Interviewer: The target is a putative cyclic phosphodiesterase from Roseobacter, possibly just one domain of it: MDHNKPVPHSVWLCPQIGQGPPLTEEIAAYAQRFGTAVFEPHVTLLGDLRTAPQLTVAACRSLSGRLPKTTACISRVSQTADFFMSLFLDLDITEAVTSARAELASALGMALPQPFRPHLSLAYGLPAGEPGQQALQELSDRLVGQTLTLHELKVVFSAKEIAIEDWRAIHVEHLN

The starting design is a 78-residue minibinder: MREDIKEFLEAFEEYIDEGDEDALRDFMFSFADEFNYSSATVQEVNELFNVVSEYEDEFYDAIEDFMTEFADRFKRAQ

Co-folded model of the target and the binder:
């Protein structure tokens, strides 16, 4: 990695694991079946950030005192042709999350990217037609209507140009 | 780039060339103690951090400590 260039990073909200839907297991299953990447379950609030990471960390630290842990409801299992939105869960989130995202963008001196489609990916870059309509329906039957507890705010070195295996968190705030 | 940051960076490069990490740390934190955080913009702080972070490989602890503390003070003043 070139230390003389800004390292792109993201701010994630992460669900509590070990209760509710088995997100880590679902991600691992698609990785095993299709040879796709394994990654932590997360909701991206802002991505492709080019500010100094220390400013992002400071903003997240300040935000964490005003953003409580919240729930999100899985509303739909969805796909697009985008590599990073290949198989994902659409989420109904609270206004606290939407407000936190806007506050964070303002604190970082950036325009708020629009539109915002809050979601949690289960797989990146699946082959066309996969996992198939029956598999999508079975996944929907298991997951839609379940809730996630979004309990951590993370700053993560992650971006389209960083190999997923190299993504790593540099800061974690626990939401209360 | 605002003038106080420009003056800091000119002296900072001299401390880098001298290679004394303790002196560099004292210099950077003296600047952090004198800086007017409420008058600064995110862009100005980013400009500062873009230059100093280029030297993280040589003086990681001093530079990381400085940037972390500076960013925290900047955010608290906002």
């Amino acid at each position: 990695m070139d230390h003389n260039k800004p390292v792109p990073h993201s701010v994630w909200l992460c669900p509590q694991i070990g209760q509710g839907p088995p997100l880590t297991e679902e991600i691992a299953a698609y990785a095993q079946r299709f040879g796709t990447a394994v990654f932590e379950p997360h909701v991206t609030l802002l991505g492709d950030l080019r500010t100094a990471p220390q400013l992002t960390v400071a903003a997240c630290r300040s935000l964490s005192g005003r953003l409580p842990k919240t729930t999100a409801c899985i509303s739909r299992v969805s796909q697009t042709a985008d590599f990073f939105m290949s198989l994902f869960l659409d989420l109904d989130i609270t206004e606290a999350v939407t407000s936190a995202r806007a506050e964070l963008a303002s604190a970082l001196g950036m325009a708020l990217p629009q539109p915002f489609r809050p979601h949690l990916s289960l797989a990146y870059g699946l082959p066309a037609g996969e996992p198939g309509q029956q598999a999508l329906q079975e996944l929907s039957d298991r997951l839609v209507g379940q809730t996630l507890t979004l309990h951590e705010l993370k700053v993560v070195f992650s971006a389209k140009e960083i190999a997923i295996e190299d993504w790593r968190a540099i800061h974690v705030e626990h939401l209360n | 780039m605002r003038e106080d940051i420009k003056e800091f960076l000119e002296a900072f490069e001299e401390y880098i060339d001298e290679g004394d990490e303790d002196a560099l740390r004292d210099f950077m934190f003296s600047f952090a103690d004198e800086f007017n955080y409420s008058s600064a913009t995110v862009q100005e702080v980013n400009e500062l951090f873009n230059v100093v972070s280029e030297y993280e490989d040589e003086f990681y602890d001093a530079i990381e400590d400085f940037m972390t503390e500076f960013a925290d003070r900047f955010k608290r003043a906002q």

Where do they meet?

Designer: The binder's third and fourth helices lie against the target's helical residues Q54, L55, A58, A59, R61 and L108, and its loop residues T51 and A52. All the structures here, and all the effects judged from their interfaces, are computed rather than measured.

Interviewer: The first variant combines E56L in helix 3 with E64D in helix 4. The binder's E56 grazes the target's Q54, and E64 hydrogen-bonds to it. What does the pair do to binding?

Designer: It strengthens predicted binding and becomes the baseline. L56 rests against the target's N4, while the shorter D64 keeps the bond to Q54. Elsewhere, the binder's K75 gains the target's A107, but V45 and F49 leave its L55, and N46 loses a hydrogen bond to its A52 backbone. The new packing may help, though neither change can be credited alone.

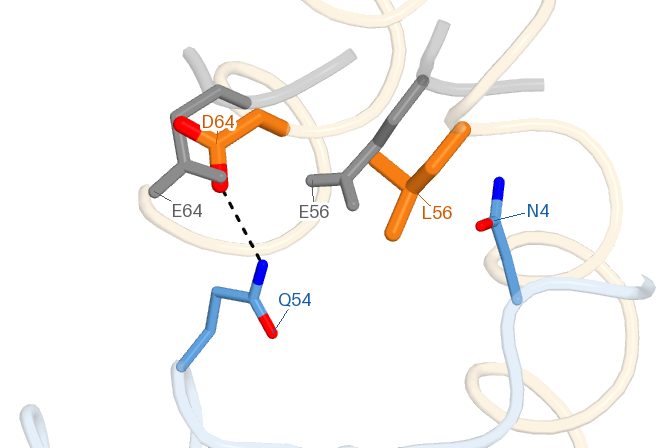
E56L and E64D beside the target's N4 and Q54, with old side chains gray, new ones orange and target residues blue. Dashes in these pictures mark polar contacts in a single prediction; the discussion ignores those that don't recur across predictions.

Interviewer: L56V shortens the leucine that now touches the target's N4. What is the predicted consequence?

Designer: Decline. V56 makes no lasting contact, although the binder's V45 and F49 return to the target's L55. Valine may be too short, and it suits helices less well. L56 stays.

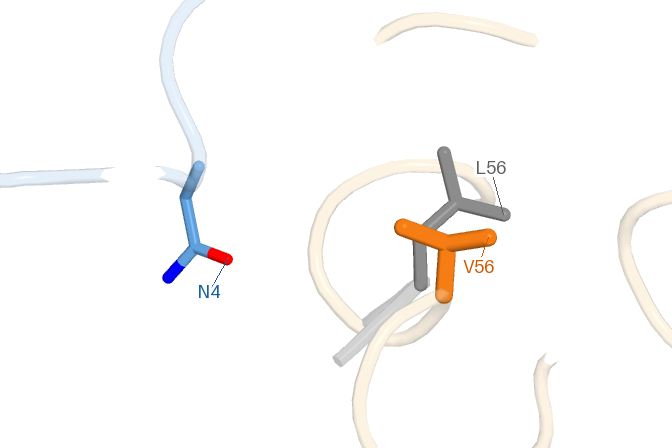
L56V near the target's N4.

Interviewer: K75, in helix 4, lies against the target's L55, A58, A59 and A107, and hydrogen-bonds to the A107 backbone. Would K75I be a gain or a loss?

Designer: A large predicted gain, giving a new baseline. I75 keeps L55, A58 and A59 but gives up A107, hydrogen bond included. Those three side chains are all nonpolar, so a compact hydrocarbon probably fits them better than a flexible, charged lysine.

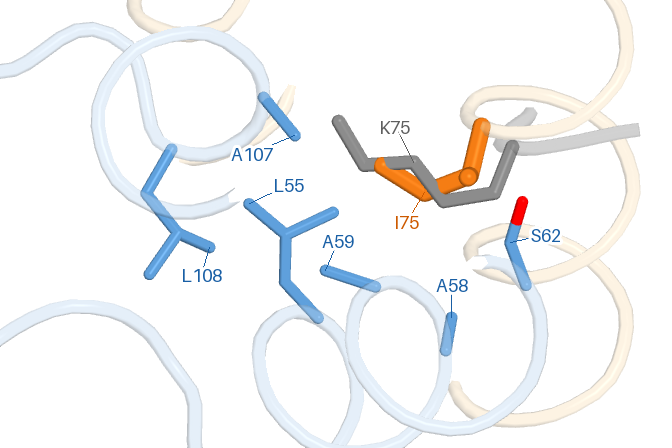
K75I among the target's L55, A58, A59, S62, A107 and L108.

Interviewer: The binder's E54, in helix 3, brushes the target's H3 and N4. Does E54N improve binding?

Designer: No, it's predicted to be roughly neutral and isn't kept. Asparagine only skims N4, so the acid's charge seems to matter little here.

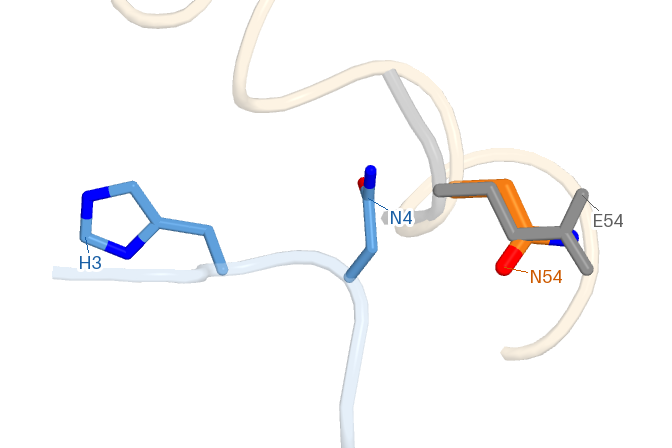
E54N beside the target's H3 and N4.

Interviewer: V42, in helix 3, sits against the target's L108 and G109, and D64 bonds to its Q54. Would V42L with D64S tighten or loosen the grip?

Designer: Loosen it greatly, in the prediction, so the baseline stands. L42 keeps only L108, and S64 has no stable partner. The binder shifts, bringing V45 onto the target's L55. Either the lost hydrogen bond or the larger side chain at 42 could be responsible.

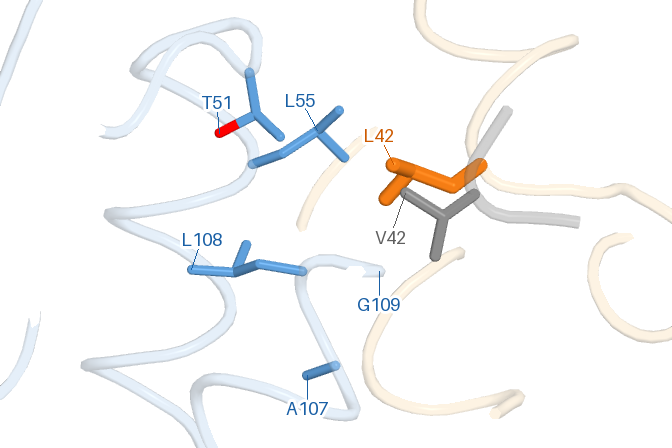
V42L near the target's T51, L55, A107, L108 and G109.

Interviewer: V42A trims that same valine from its place against L108 and G109. It comes with S53V in helix 3, where the serine just reaches the target's N4. What do they do?

Designer: Nothing notable; predicted binding holds steady, and neither is kept. A42 retains L108 alone, while V53 meets the target's K5 and P6. The binder's L56 packs against N4, Y60 hydrogen-bonds to N4, and N46 bonds to the L108 backbone. These additions may offset the smaller side chain, or may simply count for little.

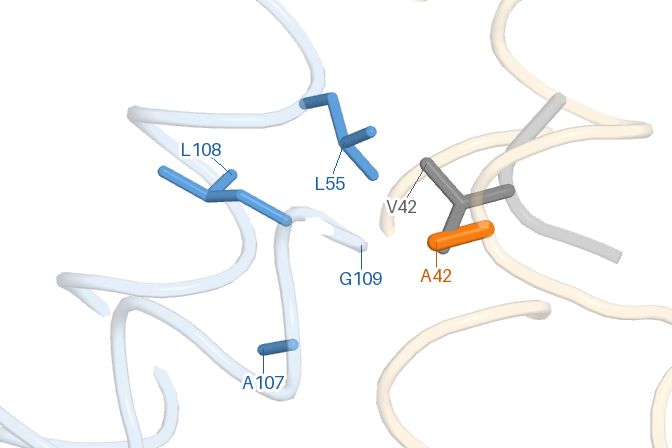
V42A near the target's L55, A107, L108 and G109.

Interviewer: D57, in helix 3, sits near another negative charge, the target's D2. What's the prediction for the effect of D57H?

Designer: None. Histidine removes the like-charge pairing but finds no regular contact. Any repulsion is probably mild at this edge of the site. D57 remains.

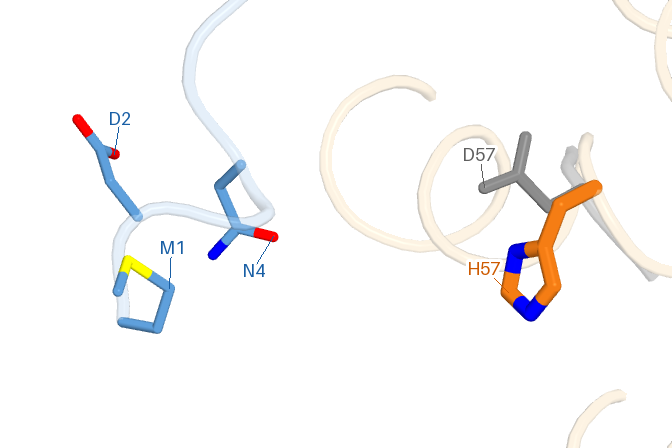
D57H near the target's M1, D2 and N4.

Interviewer: E54R reverses the charge of the binder glutamate that brushes the target's H3 and N4. Gain or loss?

Designer: Neither is predicted, so E54 stays. Arginine merely grazes N4. With negative, neutral and positive side chains faring alike, this position looks peripheral.

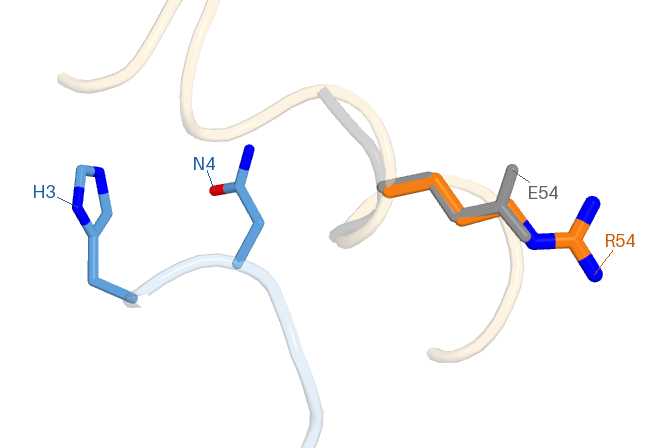
E54R beside the target's H3 and N4.

Interviewer: N50, in helix 3, has no consistent contact with the target. Does N50Q improve binding?

Designer: No, the prediction is about level, and the baseline is unchanged. The amide reaches one carbon farther but still finds no partner.

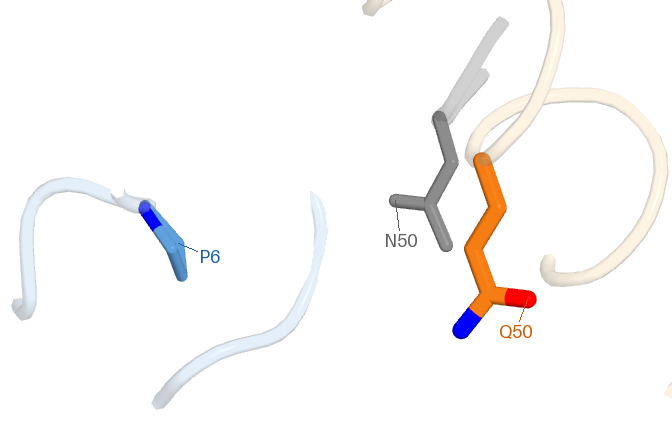
N50Q with the target's P6.

Interviewer: D64H replaces the aspartate that hydrogen-bonds to the target's Q54, this time as a single change. Tighter or looser?

Designer: Looser, as modelled, so D64 stays. Histidine forms no lasting contact, and the binder's I75 loses the target's L55. Helix 3 picks up contacts, V45 with L55, N46 with the A52 backbone and F49 with Q54, but they don't compensate. A carboxylate readily accepts a hydrogen bond from glutamine's amide, and that link probably helps seat helix 4.

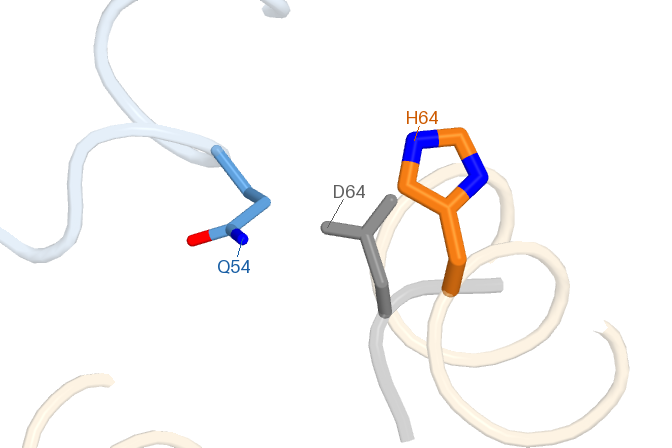
D64H beside the target's Q54.

Interviewer: The binder's L56 touches the target's N4 in some predictions, but has no firm contact in this comparison. What does L56F do?

Designer: Predicted binding hardly moves, and leucine is retained. The ring only brushes the target's Q54. Since phenylalanine is tolerated and valine isn't, length or helix preference may matter more than any particular contact.

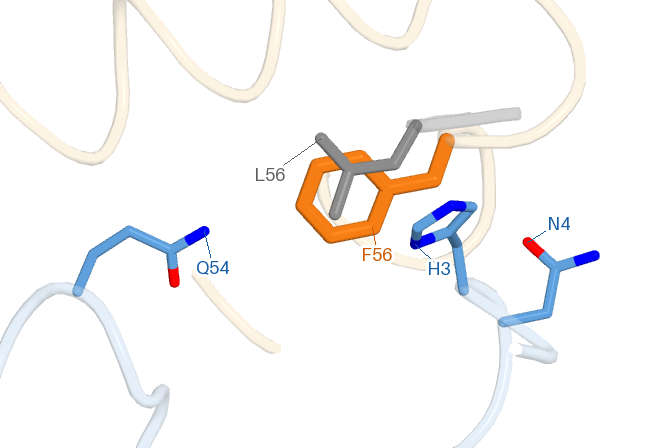
L56F near the target's H3, N4 and Q54.

Interviewer: T68, in helix 4, lightly touches the target's Q54. Can you give the predicted effect of T68S?

Designer: Improvement. This becomes the baseline. Serine touches Q54 just as lightly, so the contacts don't explain it. Dropping threonine's methyl branch might let the helix settle more comfortably, but that's a guess.

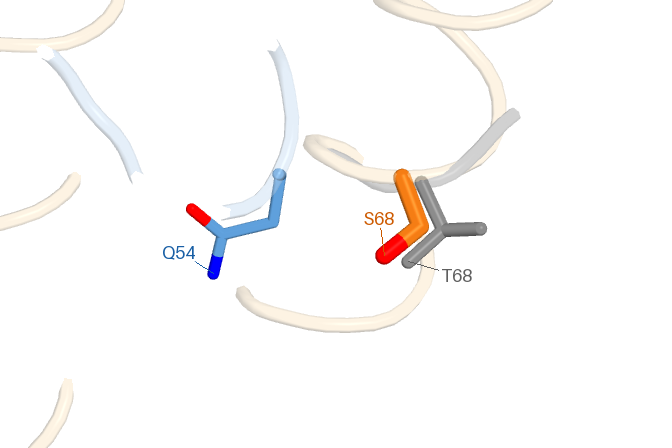
T68S beside the target's Q54.

Interviewer: S38 is in a binder loop, with no regular target contact. Would S38E be a gain or a loss?

Designer: Neither one, by the prediction, and it isn't adopted. Glutamate makes no contact either, so its charge presumably faces solvent.

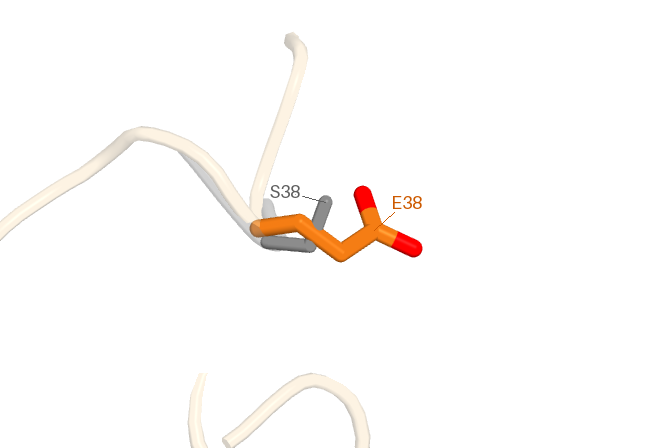
S38E, with no target residue close enough to be drawn.

Interviewer: F27, in helix 2, also makes no sustained contact with the target. Does F27Y help?

Designer: No, it's expected to bind about the same, so F27 stays. The added hydroxyl seems too far from the target to matter.

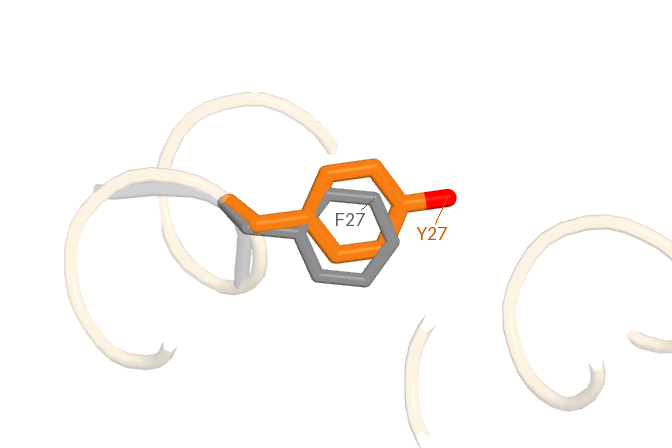
F27Y, with no target residue near enough to appear.

Interviewer: D64F and A71F put two aromatic rings on helix 4. D64 bonds to the target's Q54, and A71 nestles against its L55. Would the grip tighten or loosen?

Designer: It's predicted to loosen drastically, and the baseline stands. No reliable binding arrangement emerges, so there are no new contacts to describe. Phenylalanine at 64 can't make the hydrogen bond, and a ring at 71 may not fit where a methyl group did. Their effects can't be separated.

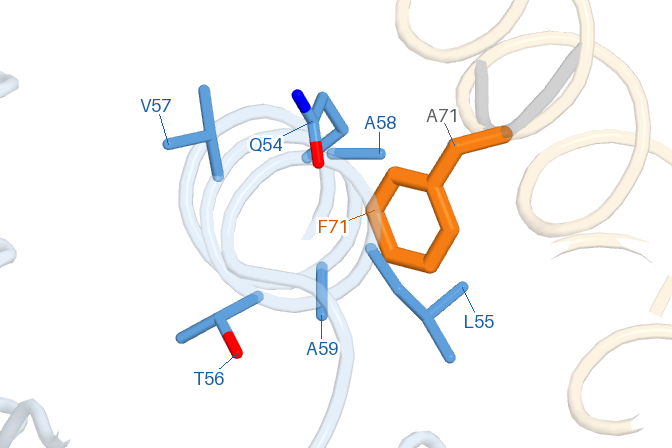
A71F laid onto the earlier design's pose, by the target's Q54, L55, T56, V57, A58 and A59.

Interviewer: Q43, in helix 3, has no settled contact, and S68 skims the target's Q54. What do Q43E and S68E do together?

Designer: They weaken predicted binding and are dropped. E43 finds no partner, while E68 forms a salt bridge with the target's R61. Helix 3 gains the same three contacts as with D64H, and D57 moves away from the target's D2. However, D64 loses Q54 and I75 loses L55. The salt bridge may draw helix 4 out of its preferred position, though Q43E could also contribute.

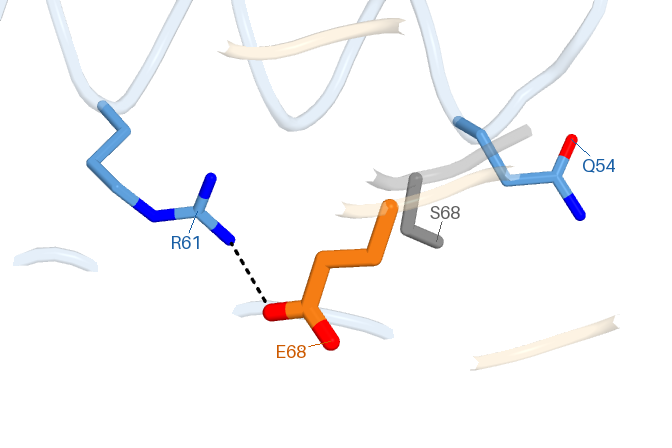
S68E near the target's Q54 and R61.

Interviewer: In helix 3, N46 grazes the target's T51 and L55, and E54 grazes its N4. What's predicted to change with N46S plus E54A?

Designer: Nothing. S46 just brushes L55, and A54 hydrogen-bonds to N4 through backbone. Both original side chains appear to contribute little, and the baseline keeps them.

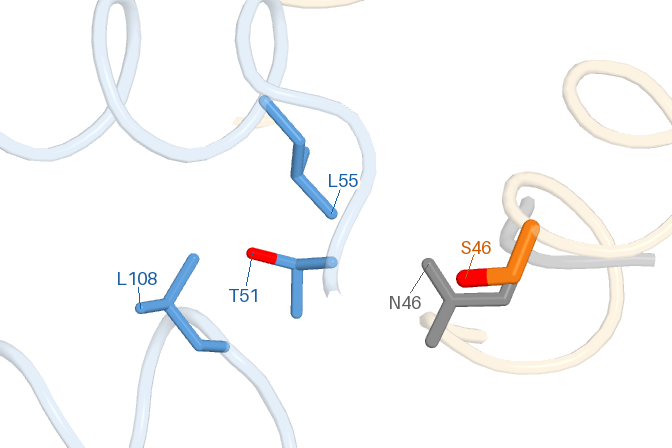
N46S near the target's T51, L55 and L108.

Interviewer: Which design is best overall?

Designer: The one carrying E56L, E64D, K75I and T68S. It has a confidently modelled interface and is predicted to bind far better than the start: MREDIKEFLEAFEEYIDEGDEDALRDFMFSFADEFNYSSATVQEVNELFNVVSEYLDEFYDAIDDFMSEFADRFIRAQ

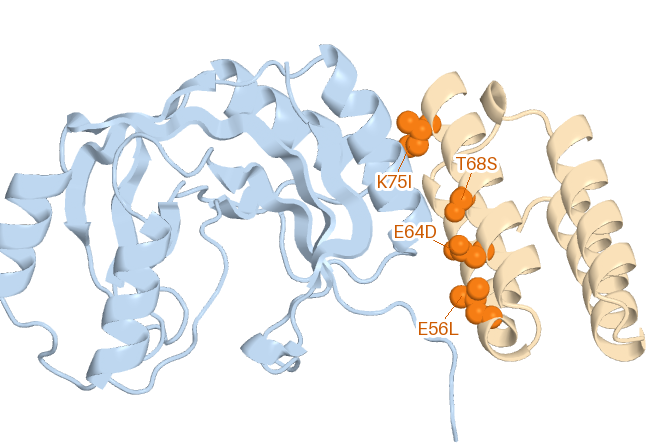
The whole final complex, with the target pale blue, the binder pale orange and side chains that differ from the start as orange spheres.

Interviewer: So what does this target want from a binder?

Designer: The predictions favor nonpolar packing from helix 4, flanked by polar links. Isoleucine at binder position 75 covers the target's L55, A58 and A59, and gives the clearest single gain. A71 and F74 also meet L55. Position 64 favors an acid that hydrogen-bonds to the target's Q54, with M67 packed against the same residue, and 68 does best with a small serine. D72 pairs with the target's R61, though it is never varied.

On helix 3, V42 meets the target's L108 and G109, F49 meets its A52, and position 56, near its N4, favors leucine or phenylalanine over valine. The changes tried at binder positions 27, 38, 46, 50, 54 and 57 make little difference.

The predictions argue against lysine on the nonpolar patch and, more tentatively, against bulk at 71. Above all, avoid trading away the link between 64 and Q54: every variant that loses it fares worse, even one that gains a salt bridge.